Scientist: The target is the anti-sigma factor antagonist from Pseudonocardiales bacterium.

Its sequence: MTPPSRRRQSAPGCGHEVPLRALPSIVAGVNSAYPDIVGVQVAEHGPDTRVVTVTGEVDALTAHQLSTVLTAQLDVARLVVVSLDGVQFLASAGLRVLFEVNELAARHDRHLWLVCNSPAATRTLETAGLWEHFTFADTVPDALNNSS

The starting minibinder: SKDILKKIFLKILIELLKENPDVSDYDREILREIIEDYGDDDGYDKMEALYDNILYELRRRRRRAR

In silico complex, binder last:
């Protein structure tokens, strides 16, 4: 798992393959070029609460997407509930984002609550003692019922 | 906050090694060195790298085992 060095893959302009997006996609094949390894979806629950649902794999390649979304939602809501139930793989970069965003929330008098029912992730988080650093809710509905 | 993350990753690494006795002697030796140098600023980066390496190895094993 060596991250590629700088991926700033600014392609040089030599040799011309047509860029992947220069041709119109066939409707049935439009999704084959860019597999999404992480999904981050936001739902609003009133003016002060957002629910962020994370799916797939959070690692060094994808953690910035999670960080950007969480930071943006904490800017506009006092409570952000993050569901990790669909996360299949959570590497150190993902844990760092969650910890750093939680500290950001506390500094700005905002709240980050986690929902994590995946058996593997639950065991890791409980073993590491993360209860003392995060606020957990059993389910998204439970978090929403307790939010004011 | 960096000290809190170091404690978290150290706990996770210890539990991963307990739950997975197959982890290589090389990875166990790296963890021992990290513990001996716990106050070192480079120790945090070494813990993250070790954690991710073990995690990716365990993920490969699960995919092979089906």
């Amino acid at each position: 798992m060596t991250p590629p060095s700088r991926r700033r893959q600014s392609a040089p302009g030599c040799g011309h393959e047509v860029p992947l997006r220069a041709l119109p996609s066939i409707v049935a094949g439009v999704n084959s070029a860019y597999p999404d390894i992480v999904g981050v979806q936001v739902a609003e629950h009133g003016p002060d609460t957002r629910v962020v649902t994370v799916t797939g794999e959070v690692d060094a390649l994808t953690a910035h997407q999670l960080s950007t979304v969480l930071t943006a939602q904490l800017d506009v809501a006092r409570l952000v509930v993050v569901s990790l139930d669909g996360v299949q793989f959570l590497a150190s970069a993902g844990l760092r984002v969650l910890f750093e965003v939680n500290e950001l929330a506390a500094r700005h008098d905002r709240h980050l609550w986690l929902v994590c029912n995946s058996p593997a992730a639950t065991r890791t988080l409980e073993t590491a003692g993360l209860w003392e650093h995060f606020t957990f809710a059993d389910t998204v509905p439970d978090a929403l019922n307790n939010s004011s | 906050s960096k000290d809190i993350l170091k404690k978290i990753f150290l706990k996770i690494l210890i539990e991963l090694l307990k739950e997975n006795p197959d982890v290589s002697d090389y990875d166990r030796e790296i963890l021992r060195e990290i513990i001996e140098d716990y106050g070192d600023d480079d120790g945090y980066d070494k813990m993250e790298a070790l954690y991710d390496n073990i995690l990716y190895e365990l993920r490969r094993r699960r995919r092979r085992a089906r």

Colleague: Every structure and outcome here comes from computational prediction, with nothing measured in an assay.

Scientist: What does the binder edit p.Tyr51Pro do?

Colleague: Predicted affinity falls. In helix 3, Tyr51 hydrogen-bonds to the target's Leu90 backbone and rests against Ala91, Ser92 and Leu95. The variant has no reliable placement, but proline lacks that ring and hydroxyl and probably distorts the helix.

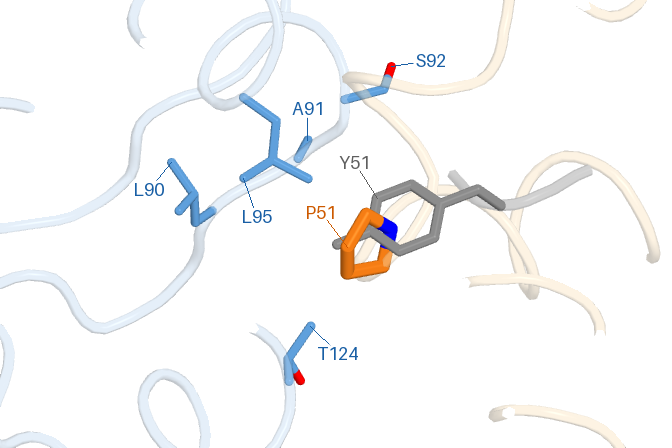
p.Tyr51Pro near target Leu90, Ser92 and Leu95, with the old side chain gray, the new orange and target residues blue. Throughout, dashed lines are the polar contacts of just the one model drawn; a bond that most other predictions lack is treated as absent in the text.

Scientist: What about p.Lys11Ser with p.Arg63Tyr?

Colleague: The pair lowers predicted affinity. Lys11 in helix 1 only grazes the target's Ala128 and Gly129, and Arg63 in helix 3 its Glu57. With the new pose uncertain, such faint contacts explain little.

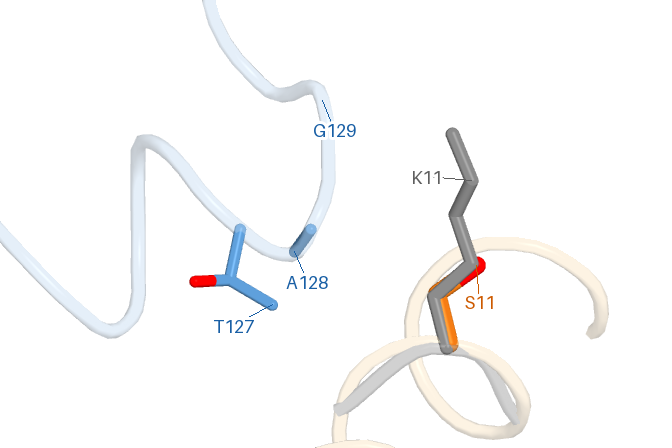
p.Lys11Ser beside target Thr127, Ala128 and Gly129.

Scientist: And p.Lys11Arg, p.Glu15Lys, p.Tyr51Gly and p.Tyr56Phe together?

Colleague: Predicted affinity drops, and no clear pose emerges. Glycine strips away the Tyr51 side chain, a plausible cause. However, the edits also reverse the charge at binder position 15, against target Thr127, and remove the hydroxyl from Tyr56, against target Phe89.

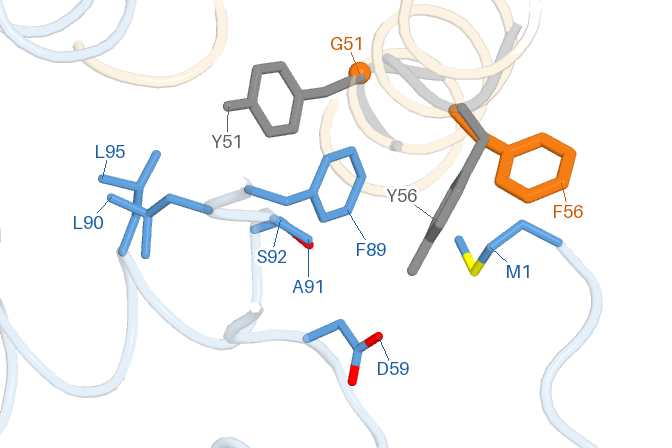
p.Tyr51Gly and p.Tyr56Phe near target Phe89, Leu90 and Ser92.

Scientist: How do p.Asp27Tyr and p.Arg59Asn fare?

Colleague: Predicted affinity rises, making this the working design. In helix 3, Asn59 keeps arginine's contact with target Phe89 but gives up its salt bridge to Glu57, so that bridge seems dispensable. Position 27 in helix 2 has no stable contact either way. The binder also shifts, leaving the source of the gain unclear.

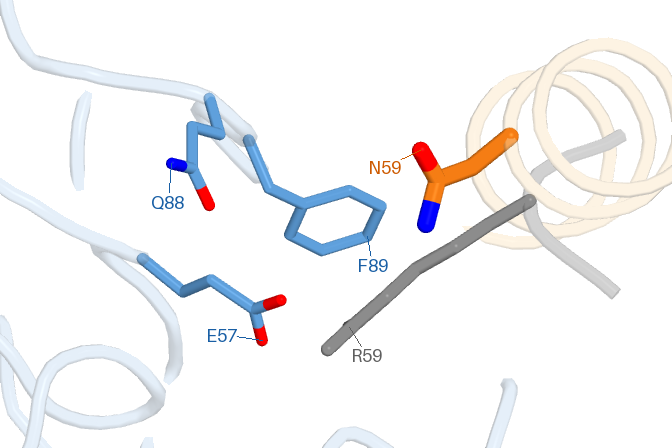
p.Arg59Asn with target Glu57, Gln88 and Phe89.

Scientist: What happens with p.Tyr51Trp and p.Asn53Asp?

Colleague: Predicted affinity falls sharply, with no dependable pose. Binder Asn53 has no steady contact, so suspicion rests on position 51. Tryptophan is aromatic but bulkier, and may fail to reproduce tyrosine's hydrogen bond to target Leu90.

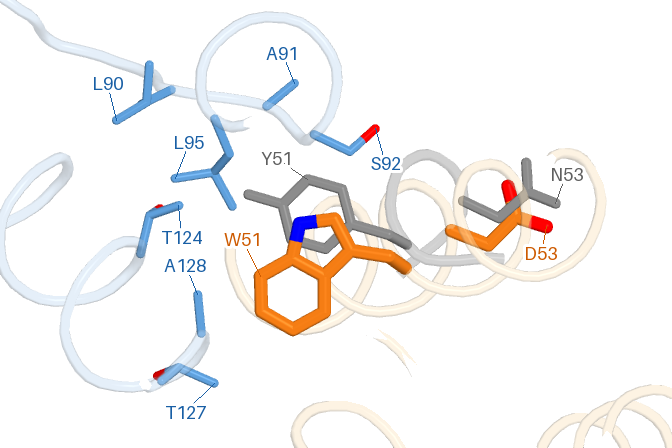
p.Tyr51Trp and p.Asn53Asp, shown with target Leu90, Leu95 and Thr124.

Scientist: And p.Glu48Met?

Colleague: Predicted affinity holds about level, so the working design stands. This helix 3 position still touches target Ser92 but loses its salt bridge to Arg96, and binder Lys11 loses one to target Glu132. Neither bridge appears essential.

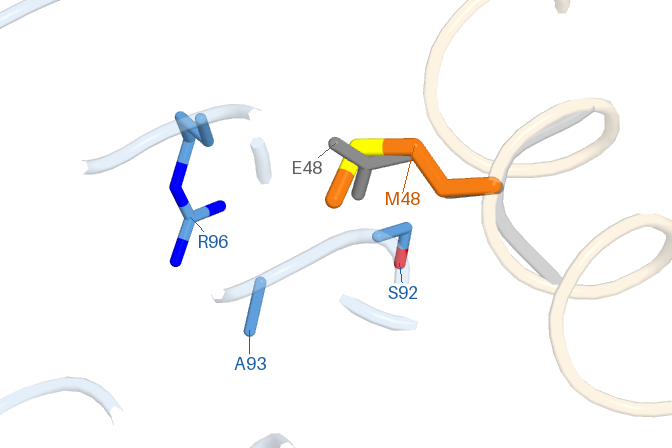
p.Glu48Met beside target Ser92, Ala93 and Arg96.

Scientist: What does p.Asp52Leu do?

Colleague: It causes a large fall in predicted affinity. From helix 3, Asp52 hydrogen-bonds to both the backbone and side chain of target Ser92. Leucine is similar in size, but its side chain cannot make those bonds, which probably explains why no convincing pose remains.

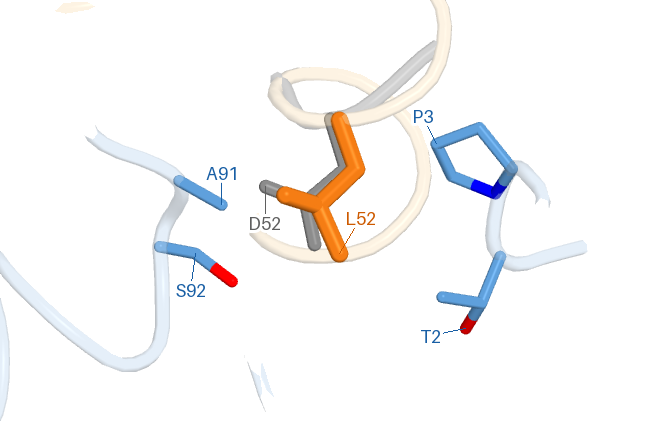
p.Asp52Leu near target Ala91 and Ser92.

Scientist: Suppose we combine p.Ile4Asn, p.Glu19Arg, p.Ala49Ser and p.Tyr56Leu?

Colleague: Predicted affinity goes down. In the working design, Ile4, Glu19 and Tyr56 just brush the target's Glu103, Thr127 and Phe89 respectively, while Ala49 has no lasting contact. The variant's placement is unresolved, and no single edit can be blamed.

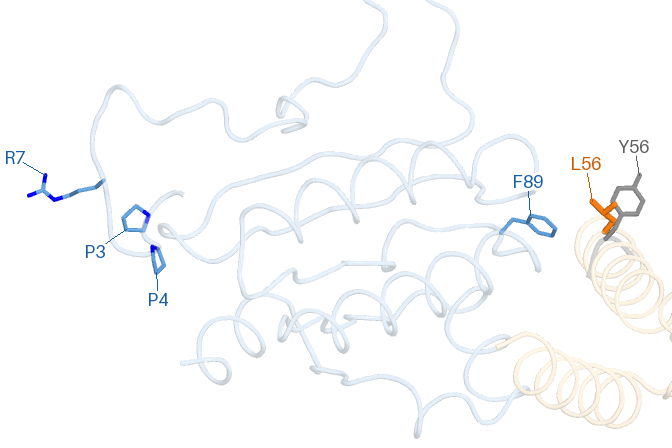
p.Tyr56Leu near target Pro3, Pro4 and Phe89.

Scientist: What about p.Glu15Asp with p.Asp52Ser?

Colleague: Predicted affinity falls steeply, again without a trustworthy pose. Serine can hydrogen-bond, but it is short and uncharged, so like leucine it may not replace the carboxylate's hold on target Ser92. Shortening binder Glu15, which lies against target Ala128, could also contribute.

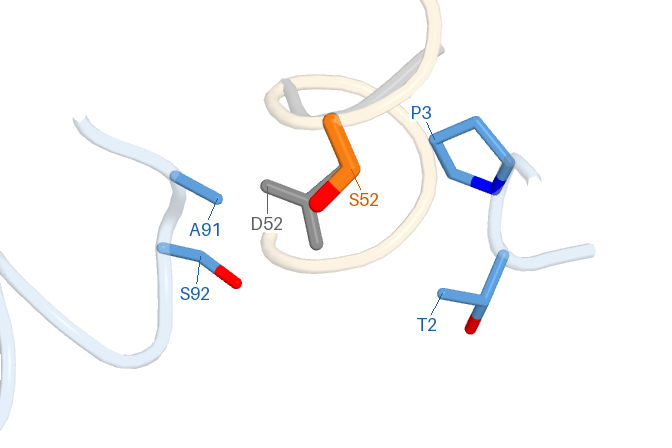
p.Asp52Ser beside target Ala91 and Ser92.

Scientist: And p.Leu16Trp, p.Tyr44Leu, p.Glu48Met and p.Arg64Ala?

Colleague: Predicted affinity rises substantially, and all four enter the working design. Met48 lies against target Ser92 and Arg96, with a backbone hydrogen bond to Ser92 and no salt bridge. Trp16 in helix 1 just reaches target Thr124, where leucine had no steady contact. Position 44 still skims Arg96, and position 64 stays free.

Elsewhere, binder Leu55 gains contact with target Ala91, while Asp52 loses some packing with Ser92. Met48 alone made little difference, so the gain probably needs at least one of the other edits.

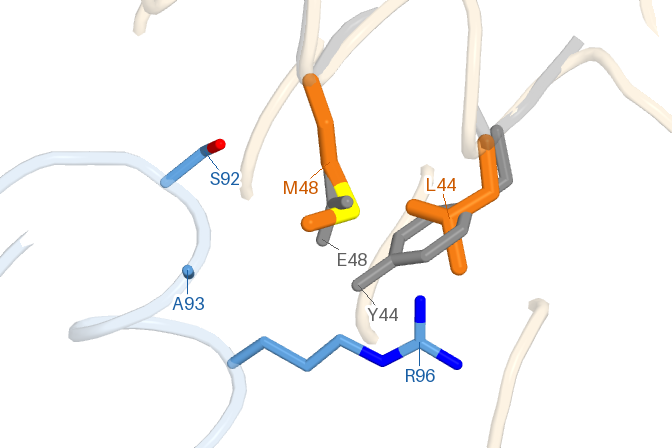
p.Glu48Met and p.Tyr44Leu with target Ser92, Ala93 and Arg96.

Scientist: How about p.Ile12His and p.Glu19Lys, both in helix 1?

Colleague: There is a large drop in predicted affinity. Ile12 lightly touches a mostly nonpolar target patch of Leu95, Thr124, Ala128 and Leu130. Histidine hydrogen-bonds to the Thr127 backbone, but the binder moves: Tyr51 loses its bond to target Leu90, and both Tyr51 and Leu55 leave Ala91. Position 19 makes no stable contact. One new hydrogen bond apparently cannot offset a disturbed helix 3.

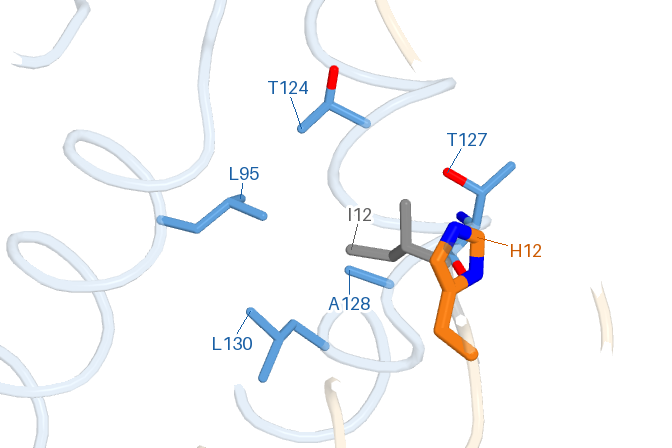
p.Ile12His among target Leu95, Thr127, Ala128 and Leu130.

Scientist: And p.Asp3Glu?

Colleague: Predicted affinity is essentially unchanged, and the edit is not kept. The pose shifts, but neither acid at this helix 1 position engages the target consistently.

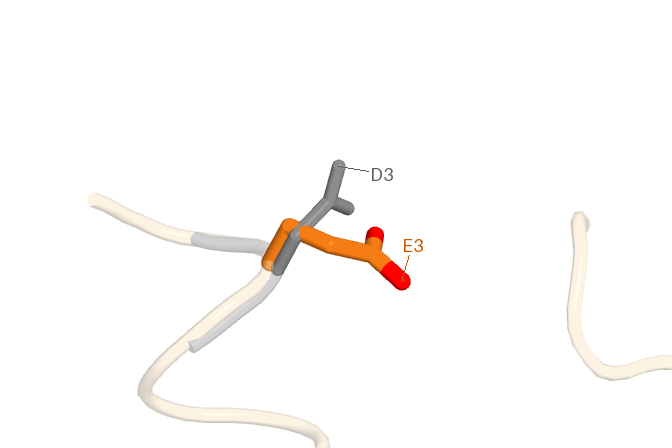
p.Asp3Glu, with no target residue near enough to draw.

Scientist: What comes of p.Ser1Val with p.Tyr26Leu?

Colleague: Predicted affinity falls a long way. At the binder's tip, Ser1 makes a backbone hydrogen bond to target Glu103, whereas valine leans on Phe99. Position 26 in helix 2 has no steady target contact, though its ring might support the fold. Either edit could be responsible.

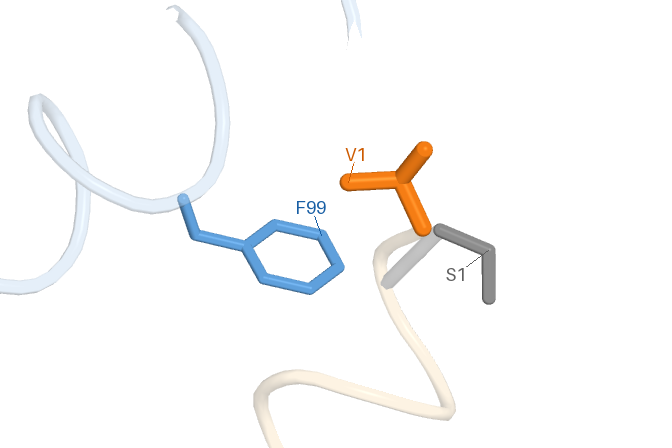
p.Ser1Val beside target Phe99.

Scientist: And p.Phe9Ser, p.Glu19Ile, p.Tyr26Leu and p.Arg63Tyr?

Colleague: They lower predicted affinity greatly and leave the pose undetermined. Of these positions, only Phe9 in helix 1 steadily contacts the target, at Ser92 and Leu95. Small, polar serine would probably leave a gap there, although p.Tyr26Leu is shared with the previous design and may matter too.

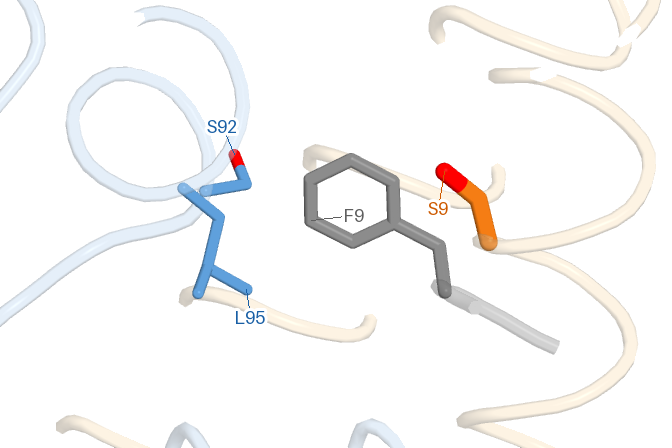
p.Phe9Ser near target Ser92 and Leu95.

Scientist: What about p.Ser24Lys and p.Leu55Ala?

Colleague: Predicted affinity goes up, and both join the working design. Ala55 in helix 3 retains leucine's contact with target Phe89 but not Ala91, while loop position 24 stays clear of the interface. A smaller side chain may let the helix settle better, but the contacts do not establish that.

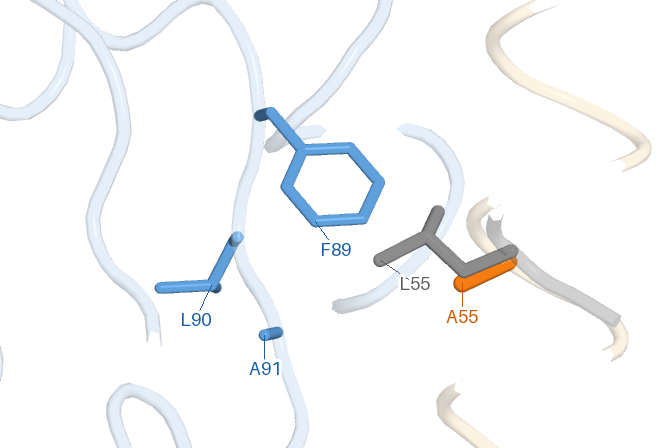
p.Leu55Ala with target Phe89, Leu90 and Ala91.

Scientist: And p.Tyr56His with p.Arg62Leu?

Colleague: Predicted affinity hardly moves, so neither is kept. Histidine's ring meets target Phe89 as tyrosine's does. Position 62 in helix 3 swaps glancing contacts with target Gln88 and Ala120 for one with Arg123, and binder Ile12 loses its packing with Ala128.

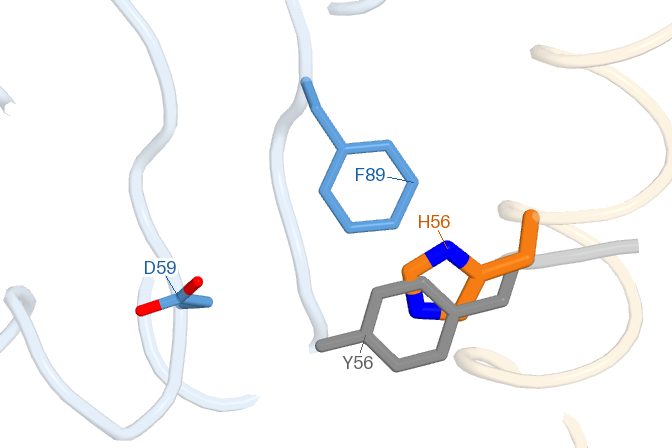
p.Tyr56His near target Asp59 and Phe89.

Scientist: How do p.Lys11Arg, p.Glu33Asp, p.Asp45Glu and p.Asn59Leu compare?

Colleague: Predicted affinity stays about the same, leaving the working design as it is. Arg11 keeps contact with target Ala128, adding a hydrogen bond to its backbone and a salt bridge to Glu132. Leu59 still meets Phe89, position 45 loses a faint touch on Arg96, and position 33 remains free. Exposed polar bonds compete with water, which may limit their value.

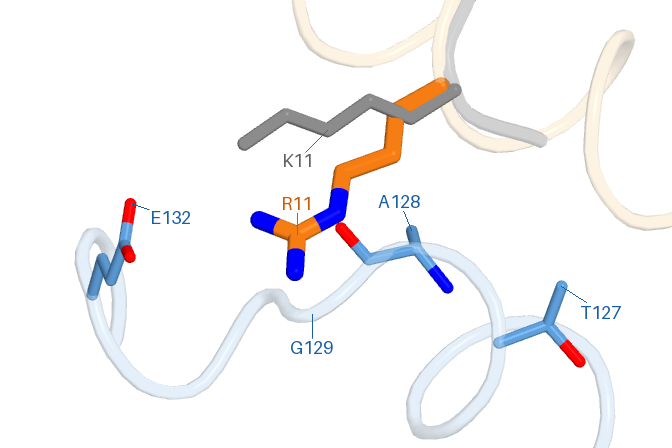
p.Lys11Arg with target Ala128 and Glu132.

Scientist: What does p.Arg62Asp do?

Colleague: Predicted affinity rises, and the working design takes the edit. Arginine only skirts target Gln88 and Ala120, whereas aspartate forms a salt bridge with Arg123. Since leucine here, in a paired edit, brought no gain, the negative charge probably matters. Binder Trp16 now also lies against Arg123 and hydrogen-bonds to its backbone, while Ile12 trades target Ala128 for Thr127.

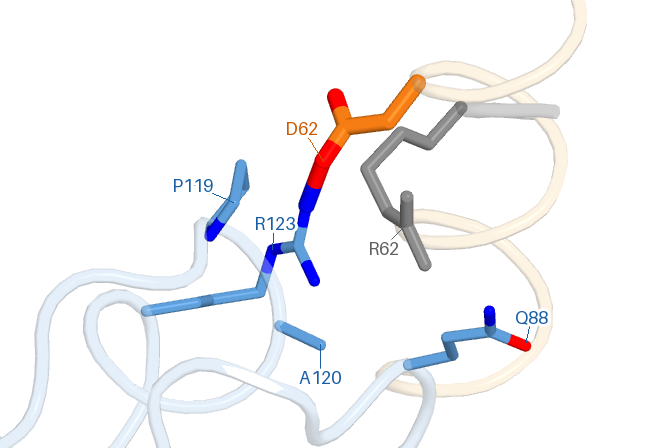
p.Arg62Asp near target Gln88, Ala120 and Arg123.

Scientist: And p.Ala55Leu with p.Asp62Thr?

Colleague: Predicted affinity falls. Leu55 regains target Ala91 and binder Ile12 regains Ala128, but neutral Thr62 loses the salt bridge. The pose shifts, and binder Trp16 and Leu58 also let go of Arg123. Losing that cluster is a plausible cause, though the bulkier Leu55 may contribute.

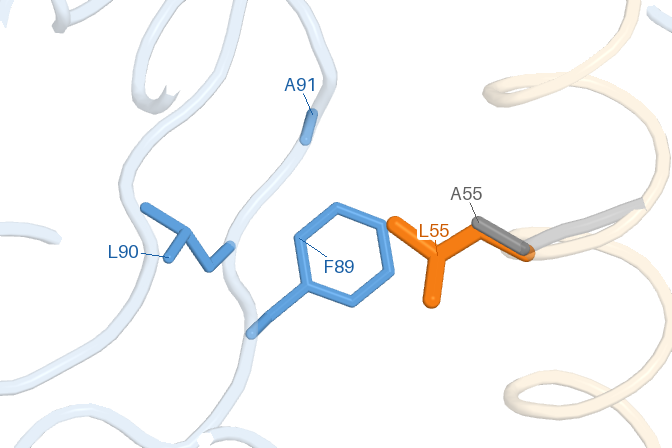
p.Ala55Leu beside target Phe89, Leu90 and Ala91.

Scientist: Which design is best overall?

Colleague: The working design completed by p.Arg62Asp. It also carries p.Leu16Trp, p.Ser24Lys, p.Asp27Tyr, p.Tyr44Leu, p.Glu48Met, p.Leu55Ala, p.Arg59Asn and p.Arg64Ala. Its predicted affinity is far above the start's, and its interface is modelled with confidence.

Its sequence: SKDILKKIFLKILIEWLKENPDVKDYYREILREIIEDYGDDDGLDKMMALYDNIAYELNRRDRAAR

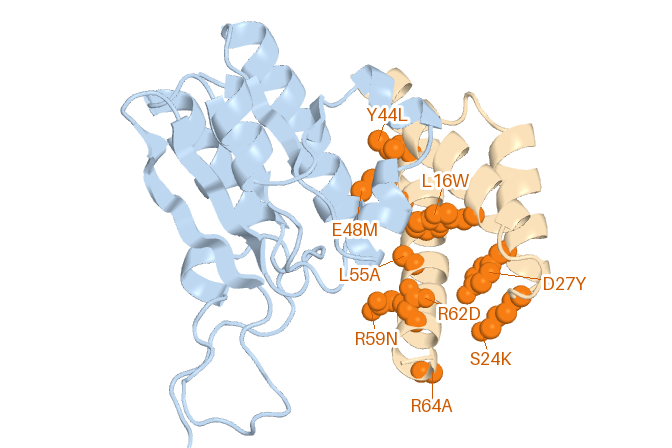
The final complex, with the target pale blue, the binder pale orange and side chains differing from the start as orange spheres.

Scientist: So what does this target want from a binder?

Colleague: The predictions favor a polar anchor on helix 3, with Asp52 bonding to target Ser92 and Tyr51 to Leu90 and Thr124. They also favor an acid at binder position 62 facing target Arg123, with Trp16 and Leu58 alongside.

Helix 1 supplies the hydrophobic face: Ile4, Leu5 and Ile8 cover target Phe99, and Phe9 meets Leu95. On helix 3, Met48 lies along target Arg96, while Ala55, a ring at 56 and Asn59 surround Phe89, where some variety is tolerated.

The predictions argue against replacing Tyr51 or Asp52 and, less certainly because the edits came in groups, against polar residues at 9 or 12 and changes to Ser1 or Tyr26. Avoid counting on just any salt bridge: those to target Glu57, Arg96 and Glu132 appear optional, and only the one to Arg123 accompanies a rise in predicted affinity.